Target, a CoA binding domain protein from Bacillota: MFANDILKNNQTFAVIGVSPDPEKYSYRIFKRLLENGYQTYGISPRYENIDGIPIYPDLSSVPAKIEVAVFVVNPKIGATYVTQCQEAGVQYLWMQPGTYDDALIDTLSQSQIPYVLDCILQRCPEK

Starting nanobody (VHH): QVQLQESGGGLVQAGGSLRLSCAASGNFNSKYASGWYRQAPGKEREFVAAIISGGILVYADSVKGRFTISRDNAKNTVYLQMNSLKPEDTAVYYCASHGWRYWGQGTQVTVSS

Computed backbone of the complex, before any changes:
Amino acid sequence: MFANDILKNNQTFAVIGVSPDPEKYSYRIFKRLLENGYQTYGISPRYENIDGIPIYPDLSSVPAKIEVAVFVVNPKIGATYVTQCQEAGVQYLWMQPGTYDDALIDTLSQSQIPYVLDCILQRCPEK
Amino acid sequence: QVQLQESGGGLVQAGGSLRLSCAASGNFNSKYASGWYRQAPGKEREFVAAIISGGILVYADSVKGRFTISRDNAKNTVYLQMNSLKPEDTAVYYCASHGWRYWGQGTQVTVSS
Repeated sequence: MFANDILKNNQTFAVIGVSPDPEKYSYRIFKRLLENGYQTYGISPRYENIDGIPIYPDLSSVPAKIEVAVFVVNPKIGATYVTQCQEAGVQYLWMQPGTYDDALIDTLSQSQIPYVLDCILQRCPEK
Repeated sequence: QVQLQESGGGLVQAGGSLRLSCAASGNFNSKYASGWYRQAPGKEREFVAAIISGGILVYADSVKGRFTISRDNAKNTVYLQMNSLKPEDTAVYYCASHGWRYWGQGTQVTVSS
């Protein structure tokens, strides 16, 4: 599955593992998706908001149907979100570099949710 | 509407323990995240612990191994067991629920050296 098709055909994204630190990839990915016009929701229990934008502690708290869930957490933490993605009806999983290991890949394959192993910052169109 | 009421705060010596309770009333739904934040004087409110969707427990690094969050769904109550308390744990502790939409009034915890 080409990552570019996911970006072309979907509008509503969750970024799992957001941080307010501009040096972190999770912040940069969150802002990049927003700047490119995607409906983008940040997921972390650790923050109430980032730059005045509300942040949600989990997928069930998000007031929208998420089409694509972007993982920006280590594989152990990411594994805990796969069931949330299934229950929320997420259509695609997007795994950032460094967010998966062999065990998580097996879990993703068994979930029957299509997934890609790619980088938003390399694929998301420039404005 | 959800109302949250914290209790169990107080004065305790360093090394001691307290258990905080957060009783929910109204249209509480235990499927949504519940958790604890705290605020010391002159500081921003900071995350302490949460139970998020799927029953996953998340802790701030500063409290891992000392604090335990738990929930009694029959009582619509969330607990924070605080062990090995330190003076730097002194703060007002706030309960939050439903994706941090609802907040309690807070309960004071003071840890003396």

The site comprised target loop residues P45, R46, Y47, E48, P57 and D58, together with helical residues S60, S61, T80, Y81, Q84 and E87. Each chain was numbered sequentially, without an antibody numbering scheme. All structures were predicted, and all outcomes were computed from their interfaces rather than measured.

In the starting model, binder F47, I52, V58 and W100 gathered around target P45, while binder A33, I52 and W100 lay against target P57. The backbone of binder S53 hydrogen-bonded to target D58 and Q84. In the binder framework, Y37 hydrogen-bonded to the target backbone at P45 and R46, and R45 formed a salt bridge with target E48.

## Design 1: S53N+V58T

With S53N+V58T, the design ranked far lower than the starting nanobody. In CDR2, S53 had fitted against target D58 and Q84, and V58 against target P45, but the variant could not be placed reliably. Asparagine may have crowded the first site, or threonine's hydroxyl may have suited the nonpolar proline ring poorly. The two effects could not be separated.

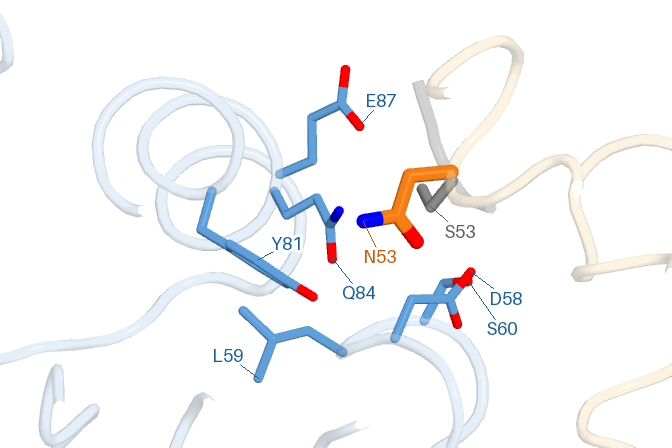
Close-up of S53N laid onto the earlier pose near target D58, S60 and Q84, with the old side chain gray, the new one orange and target residues blue. Throughout, dashed lines are the polar contacts of just the one model drawn; a bond that most other predictions lack is treated as absent in the text.

## Design 2: G99Q

Predicted affinity was far lower with G99Q than for the starting design. G99 in CDR3 had only grazed target P57 and S61, and the glutamine variant had no dependable binding position. Glycine may have mattered for the room it left or for the backbone shapes it allowed beside binder W100.

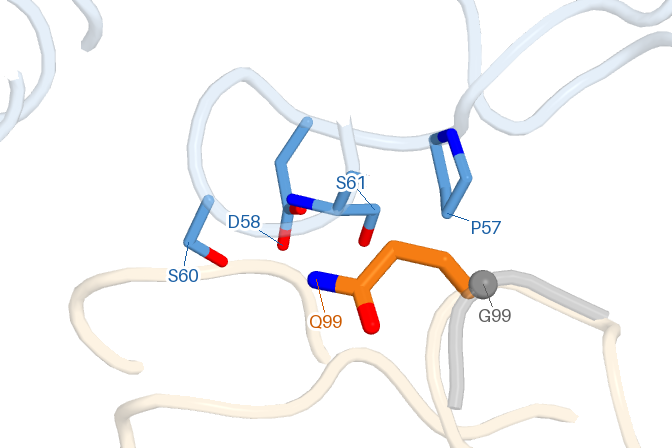
G99Q laid onto the earlier pose, with target P57, D58, S60 and S61.

## Design 3: I52L+G55D

The CDR2 pair I52L+G55D came out far behind the starting design in the prediction. I52 had rested against target P45, P57 and D58, whereas G55 had made no consistent contact. The new contacts were too uncertain to read. Leucine's different branching could have spoiled the fit, or aspartate could have strained the loop or repelled target D58.

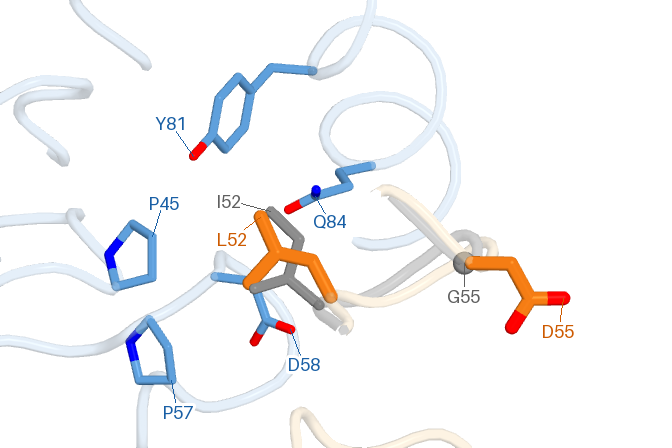
I52L+G55D overlaid on the earlier pose, with target P45, P57, D58, Y81 and Q84.

## Design 4: S53K

S53K alone ranked far lower than the starting design. Serine had sat snugly against target D58 and Q84, bonding through its backbone, while the lysine variant found no reliable placement. Although lysine could in principle pair with aspartate, its length probably obstructed the close approach those hydrogen bonds required.

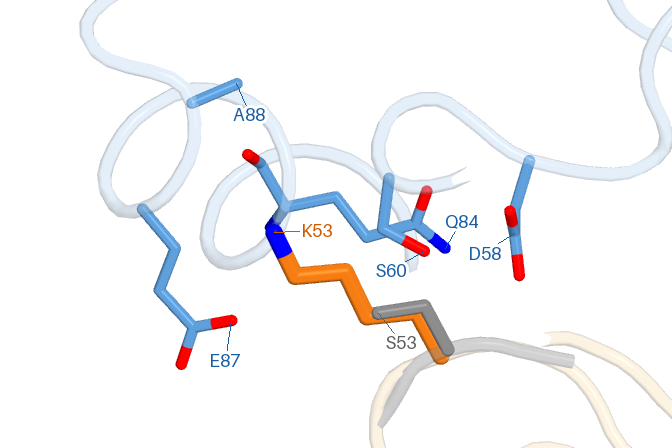
S53K laid onto the earlier pose, near target D58, Q84 and E87.

## Design 5: K31R+I52F

For K31R+I52F, predicted affinity was far lower, and the starting nanobody remained the best design so far. K31 in CDR1 had merely brushed target S60, whereas I52 had contacted target P45, P57 and D58. No trustworthy complex emerged. An oversized ring at position 52 was a plausible cause, although neither mutation was tested alone.

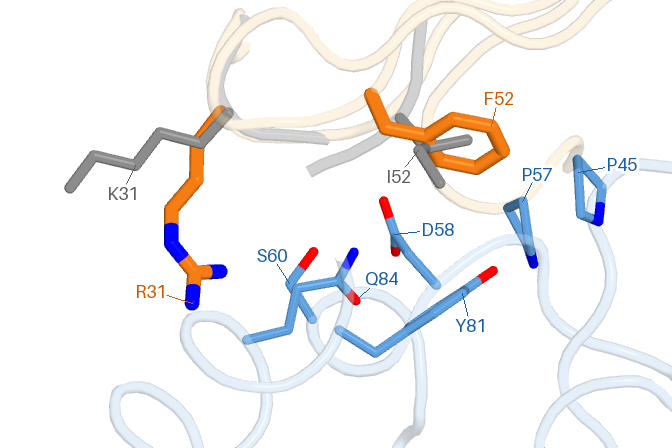
K31R+I52F overlaid on the earlier pose, near target P45, P57, D58 and S60.

## Design 6: Y59D

Y59D ranked higher than the starting nanobody and was carried forward. Both tyrosine and aspartate at this CDR2 position made a backbone hydrogen bond to target R46. Elsewhere, a close approach between binder K64 and target R46, both positively charged, disappeared. The added negative charge may have made this part of the binder more hospitable to the arginine.

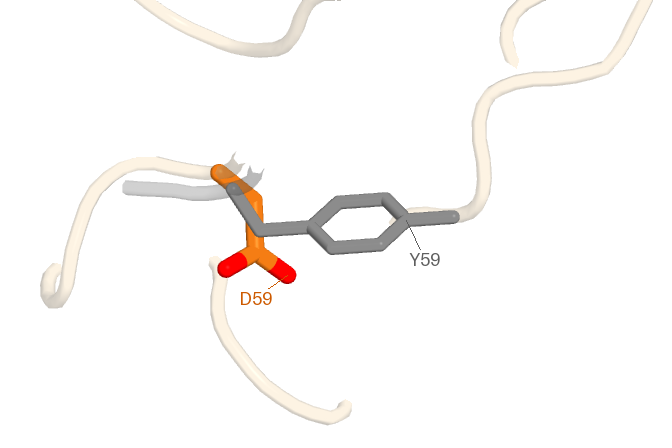
Close-up of Y59D, with no target residue near enough to be drawn.

## Design 7: D59N

D59N came out behind the Y59D design in the prediction. The backbone hydrogen bond to target R46 gave way to a glancing contact. Because asparagine is close to aspartate in shape but neutral, the result suggested that the charge helped hold the arginine near the binder backbone.

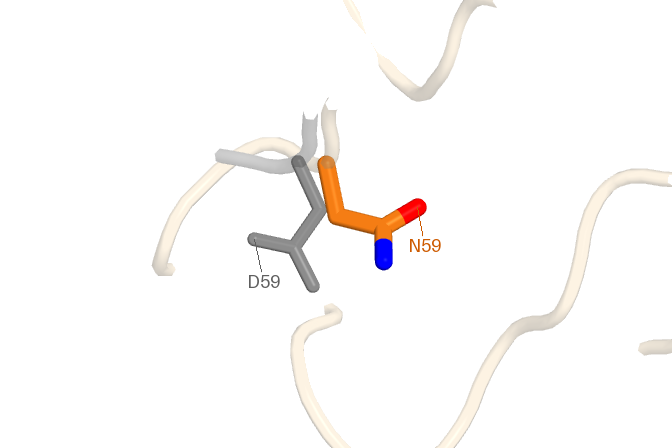
Close-up of D59N, with no target residue within drawing range.

## Design 8: A33M+V58T

Relative to the best design so far, A33M+V58T had far lower predicted affinity. A33 in CDR1 had lain against target P57 and V58 against target P45, and the variant's position was unresolved. Methionine added bulk at one proline and threonine added polarity at the other, so either could have been responsible.

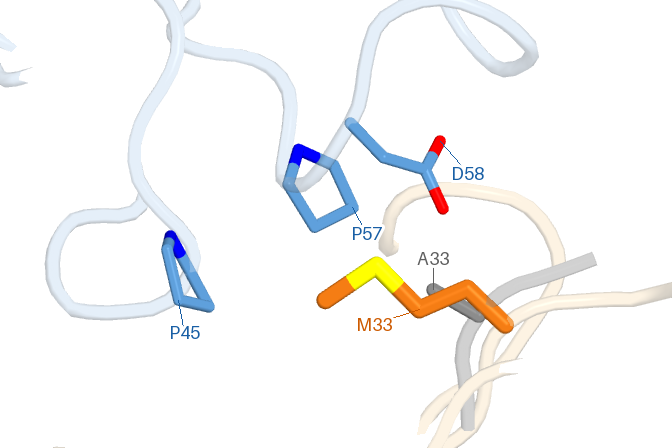
A33M laid onto the earlier pose, with target P45, P57 and D58.

## Design 9: I52L+G99L

The combination I52L+G99L ranked far lower than the Y59D design. There, I52 had contacted target P45 and D58, and G99 had skimmed target P57 and S61. The variant gave no dependable contacts. The result echoed G99Q, consistent with little room at position 99, but the altered branching at position 52 could also have contributed.

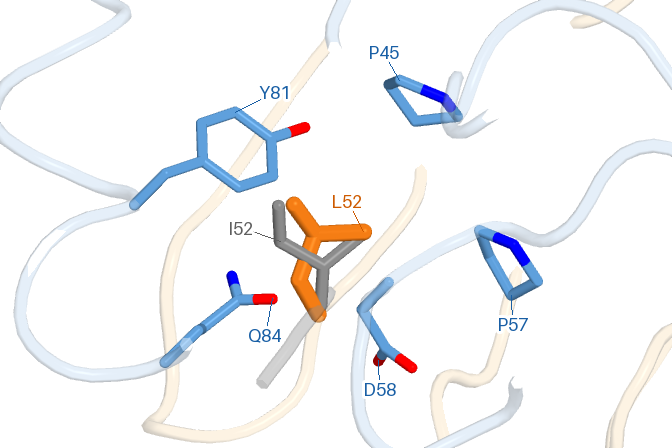
Close-up of I52L, with target P45, P57, D58, Y81 and Q84.

## Design 10: W100V

W100V fell far behind the best design so far in the prediction. The CDR3 tryptophan had spanned target P45 and P57, and with valine the binder could not be positioned with confidence. Proline rings stack well on aromatic faces, and valine, though hydrophobic, was probably too small to replace that surface.

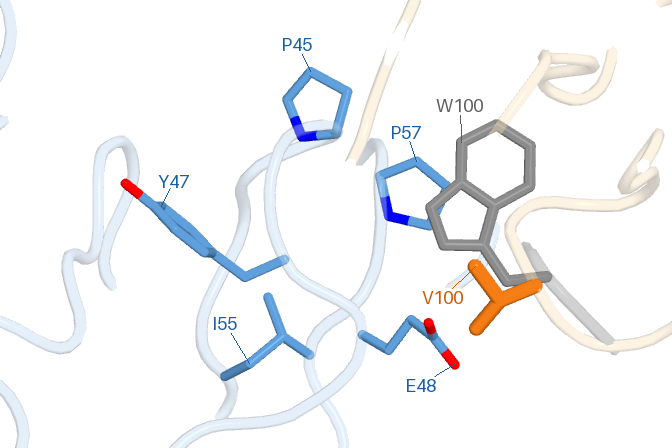
W100V overlaid on the earlier pose, near target P45, E48 and P57.

## Design 11: D59I

Predicted affinity was lower with D59I than in the best design so far. Isoleucine only grazed target R46, losing the backbone hydrogen bond, and binder Y37 lost a hydrogen bond to the backbone of target Y47. Both a polar and a nonpolar neutral replacement had now trailed aspartate, strengthening the inference that its charge mattered.

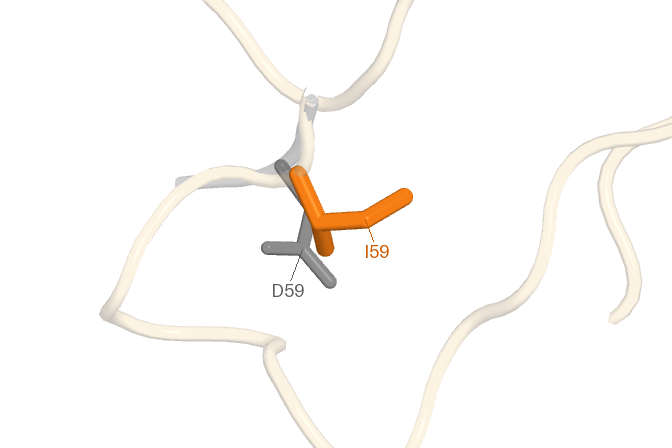
Close-up of D59I, with no target residue close enough to appear.

## Design 12: I52H+S53R

Together, I52H+S53R ranked far lower than the Y59D design. The original pair had covered target P45, D58 and Q84, but the variant lacked a credible placement. Histidine made a hydrophobic contact more polar, and arginine, like lysine before it, may have been too long for position 53. Their separate contributions remained unknown.

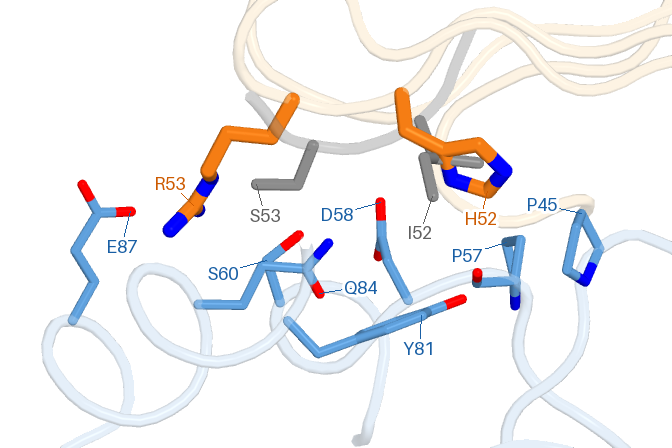
I52H+S53R laid onto the earlier pose, near target P45, P57, D58 and Q84.

## Design 13: Y32S

Y32S came out ahead of the best design so far in the prediction and was retained alongside Y59D. The CDR1 tyrosine had by then made only marginal contact with target S60, and serine made no persistent target contact. The contacts did not explain the gain, although a smaller side chain may have let neighboring binder A33 settle more easily.

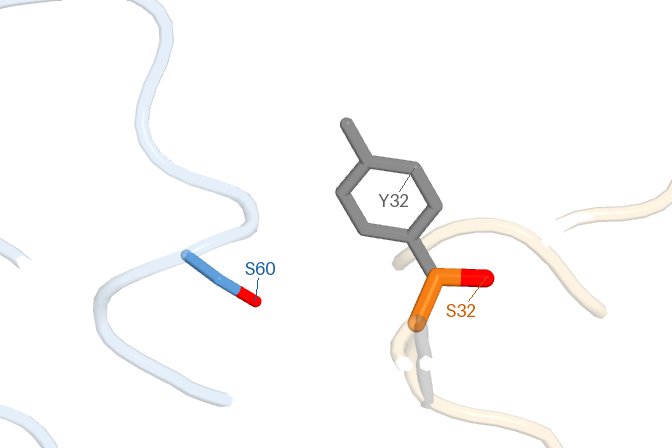
Close-up of Y32S, with target S60.

## Design 14: A33W

Adding A33W to the Y32S+Y59D design gave far lower predicted affinity. Alanine's methyl group had rested against target P57, whereas the tryptophan variant had no well-defined position. The gap beside the proline was probably too narrow for so large a ring system.

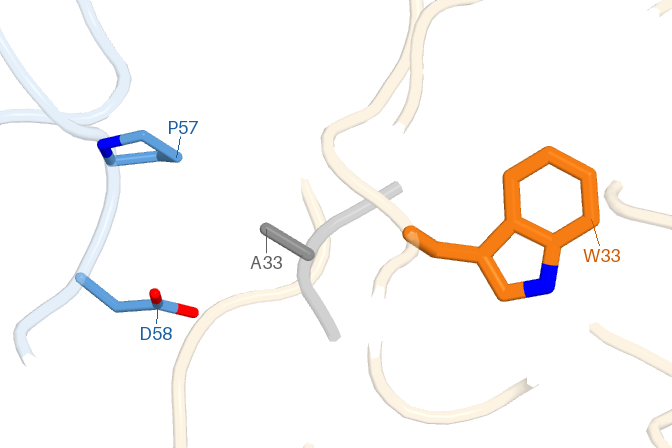
A33W overlaid on the earlier pose, with target P57 and D58.

## Design 15: K31G+H98G

With K31G+H98G, the design ranked higher than Y32S+Y59D, and both mutations were carried forward. K31 in CDR1 had lightly touched target S60, H98 in CDR3 had made no steady contact, and neither glycine engaged the target consistently. Binder W100, however, regained a contact with target P45 that had lapsed in the Y32S+Y59D model. Removing side chains may have let the loops seat the tryptophan better, but neither mutation could be credited alone.

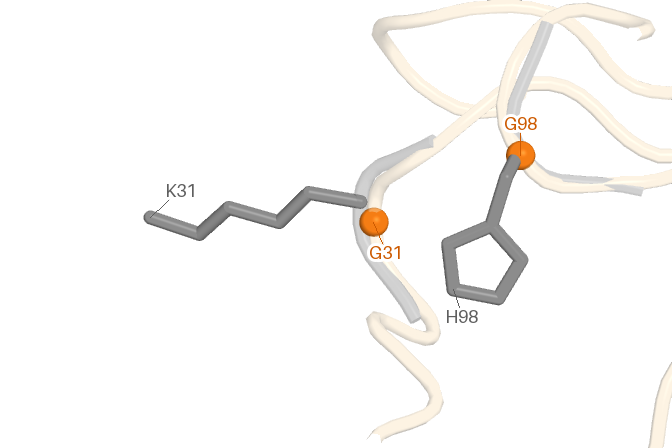
Close-up of K31G+H98G, with no target residue near enough to be shown.

## Design 16: A33W

A33W, this time in the design carrying K31G+H98G, came out far behind that design in the prediction. Alanine had still contacted target P57, and the tryptophan variant again could not be placed reliably. Any flexibility supplied by the new glycines was apparently insufficient to accommodate it.

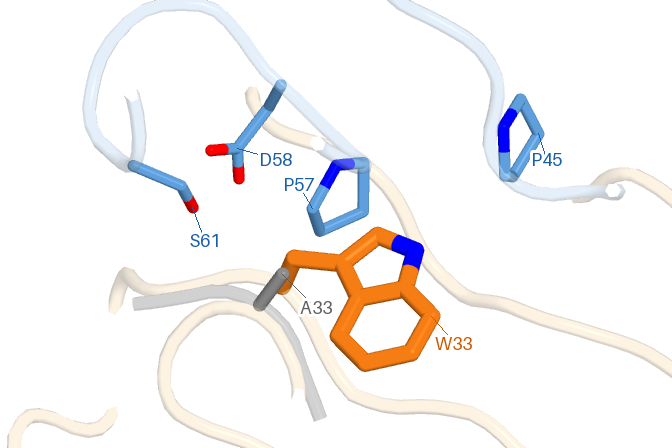
Close-up of A33W, with target P45, P57, D58 and S61.

## Design 17: A33F

Predicted affinity was far lower for A33F than for the best design so far. Phenylalanine kept alanine's contact with target P57 and also reached target P45, while binder W100 gained contacts with target E48 and Y56. However, binder Y37 lost its hydrogen bond to the target Y47 backbone and its contact with target E48, and binder I52 parted from target D58. The ring appeared to rearrange the interface at a cost that the new contacts did not repay.

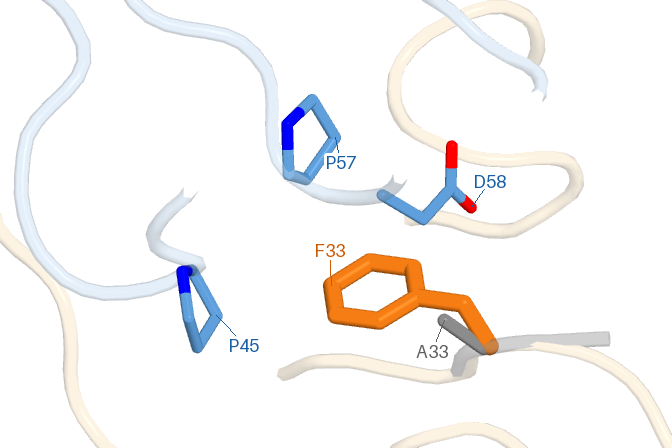
A33F with the earlier binder laid onto the new pose, showing target P45, P57 and D58.

## Design 18: W100Y

W100Y ranked far lower than the best design so far. Tyrosine stayed against target P57 but exchanged tryptophan's packing against target P45 for a hydrogen bond to that residue's backbone. Binder A33 gained a backbone hydrogen bond to target D58, while binder Y37 lost its bond to target Y47 and binder I52 lost contact with target D58. Together with W100V, this suggested that tryptophan's broad face was worth more than the added hydrogen bonds.

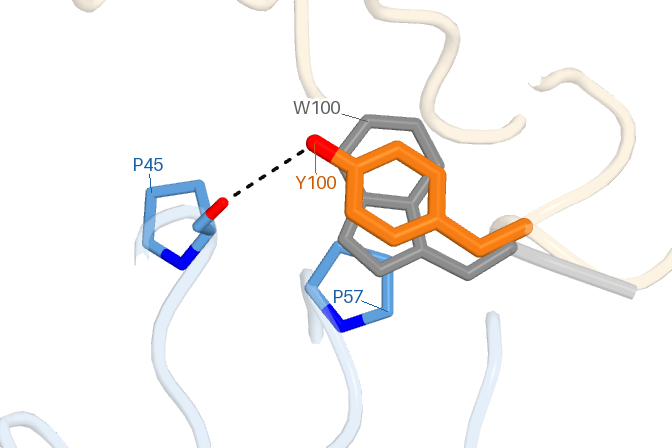
Close-up of W100Y, with target P45 and P57.

## The resulting design and the target's preferences

The best design overall was design 15, carrying K31G+Y32S+Y59D+H98G. It ranked far higher than the starting nanobody, and its interface was predicted with moderate confidence.

Final sequence: QVQLQESGGGLVQAGGSLRLSCAASGNFNSGSASGWYRQAPGKEREFVAAIISGGILVDADSVKGRFTISRDNAKNTVYLQMNSLKPEDTAVYYCASGGWRYWGQGTQVTVSS

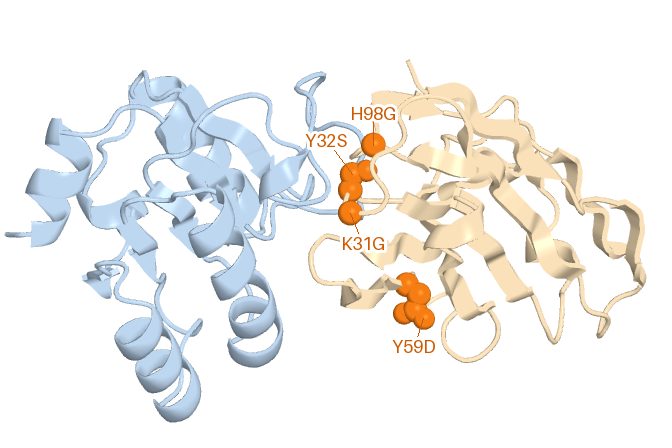
The whole final complex, with the target pale blue, the binder pale orange and the side chains that differ from the start as orange spheres.

The predictions favored a close, nonpolar fit around target P45 and P57, with a broad tryptophan at binder position 100 and a small alanine at 33. Binder F47, I52 and V58 completed this surface, although F47 was never varied and the other two changed only in combinations. Small residues were also preferred at binder position 53, where serine's backbone bonded to target D58, and at 99, where glycine was kept. Binder Y37 bonded to the target backbone, binder R45 and W103 met target E48, and binder I56 met target T80, but none of these was tested by mutation.

The predicted gains came from the edges of this core: a negative charge at binder position 59, near target R46, a small residue at 32, and glycines at 31 and 98 taken together. The predictions argued against bulk at binder positions 33 and 99, long basic side chains at 53, and smaller replacements for W100, even where a mutation created new contacts.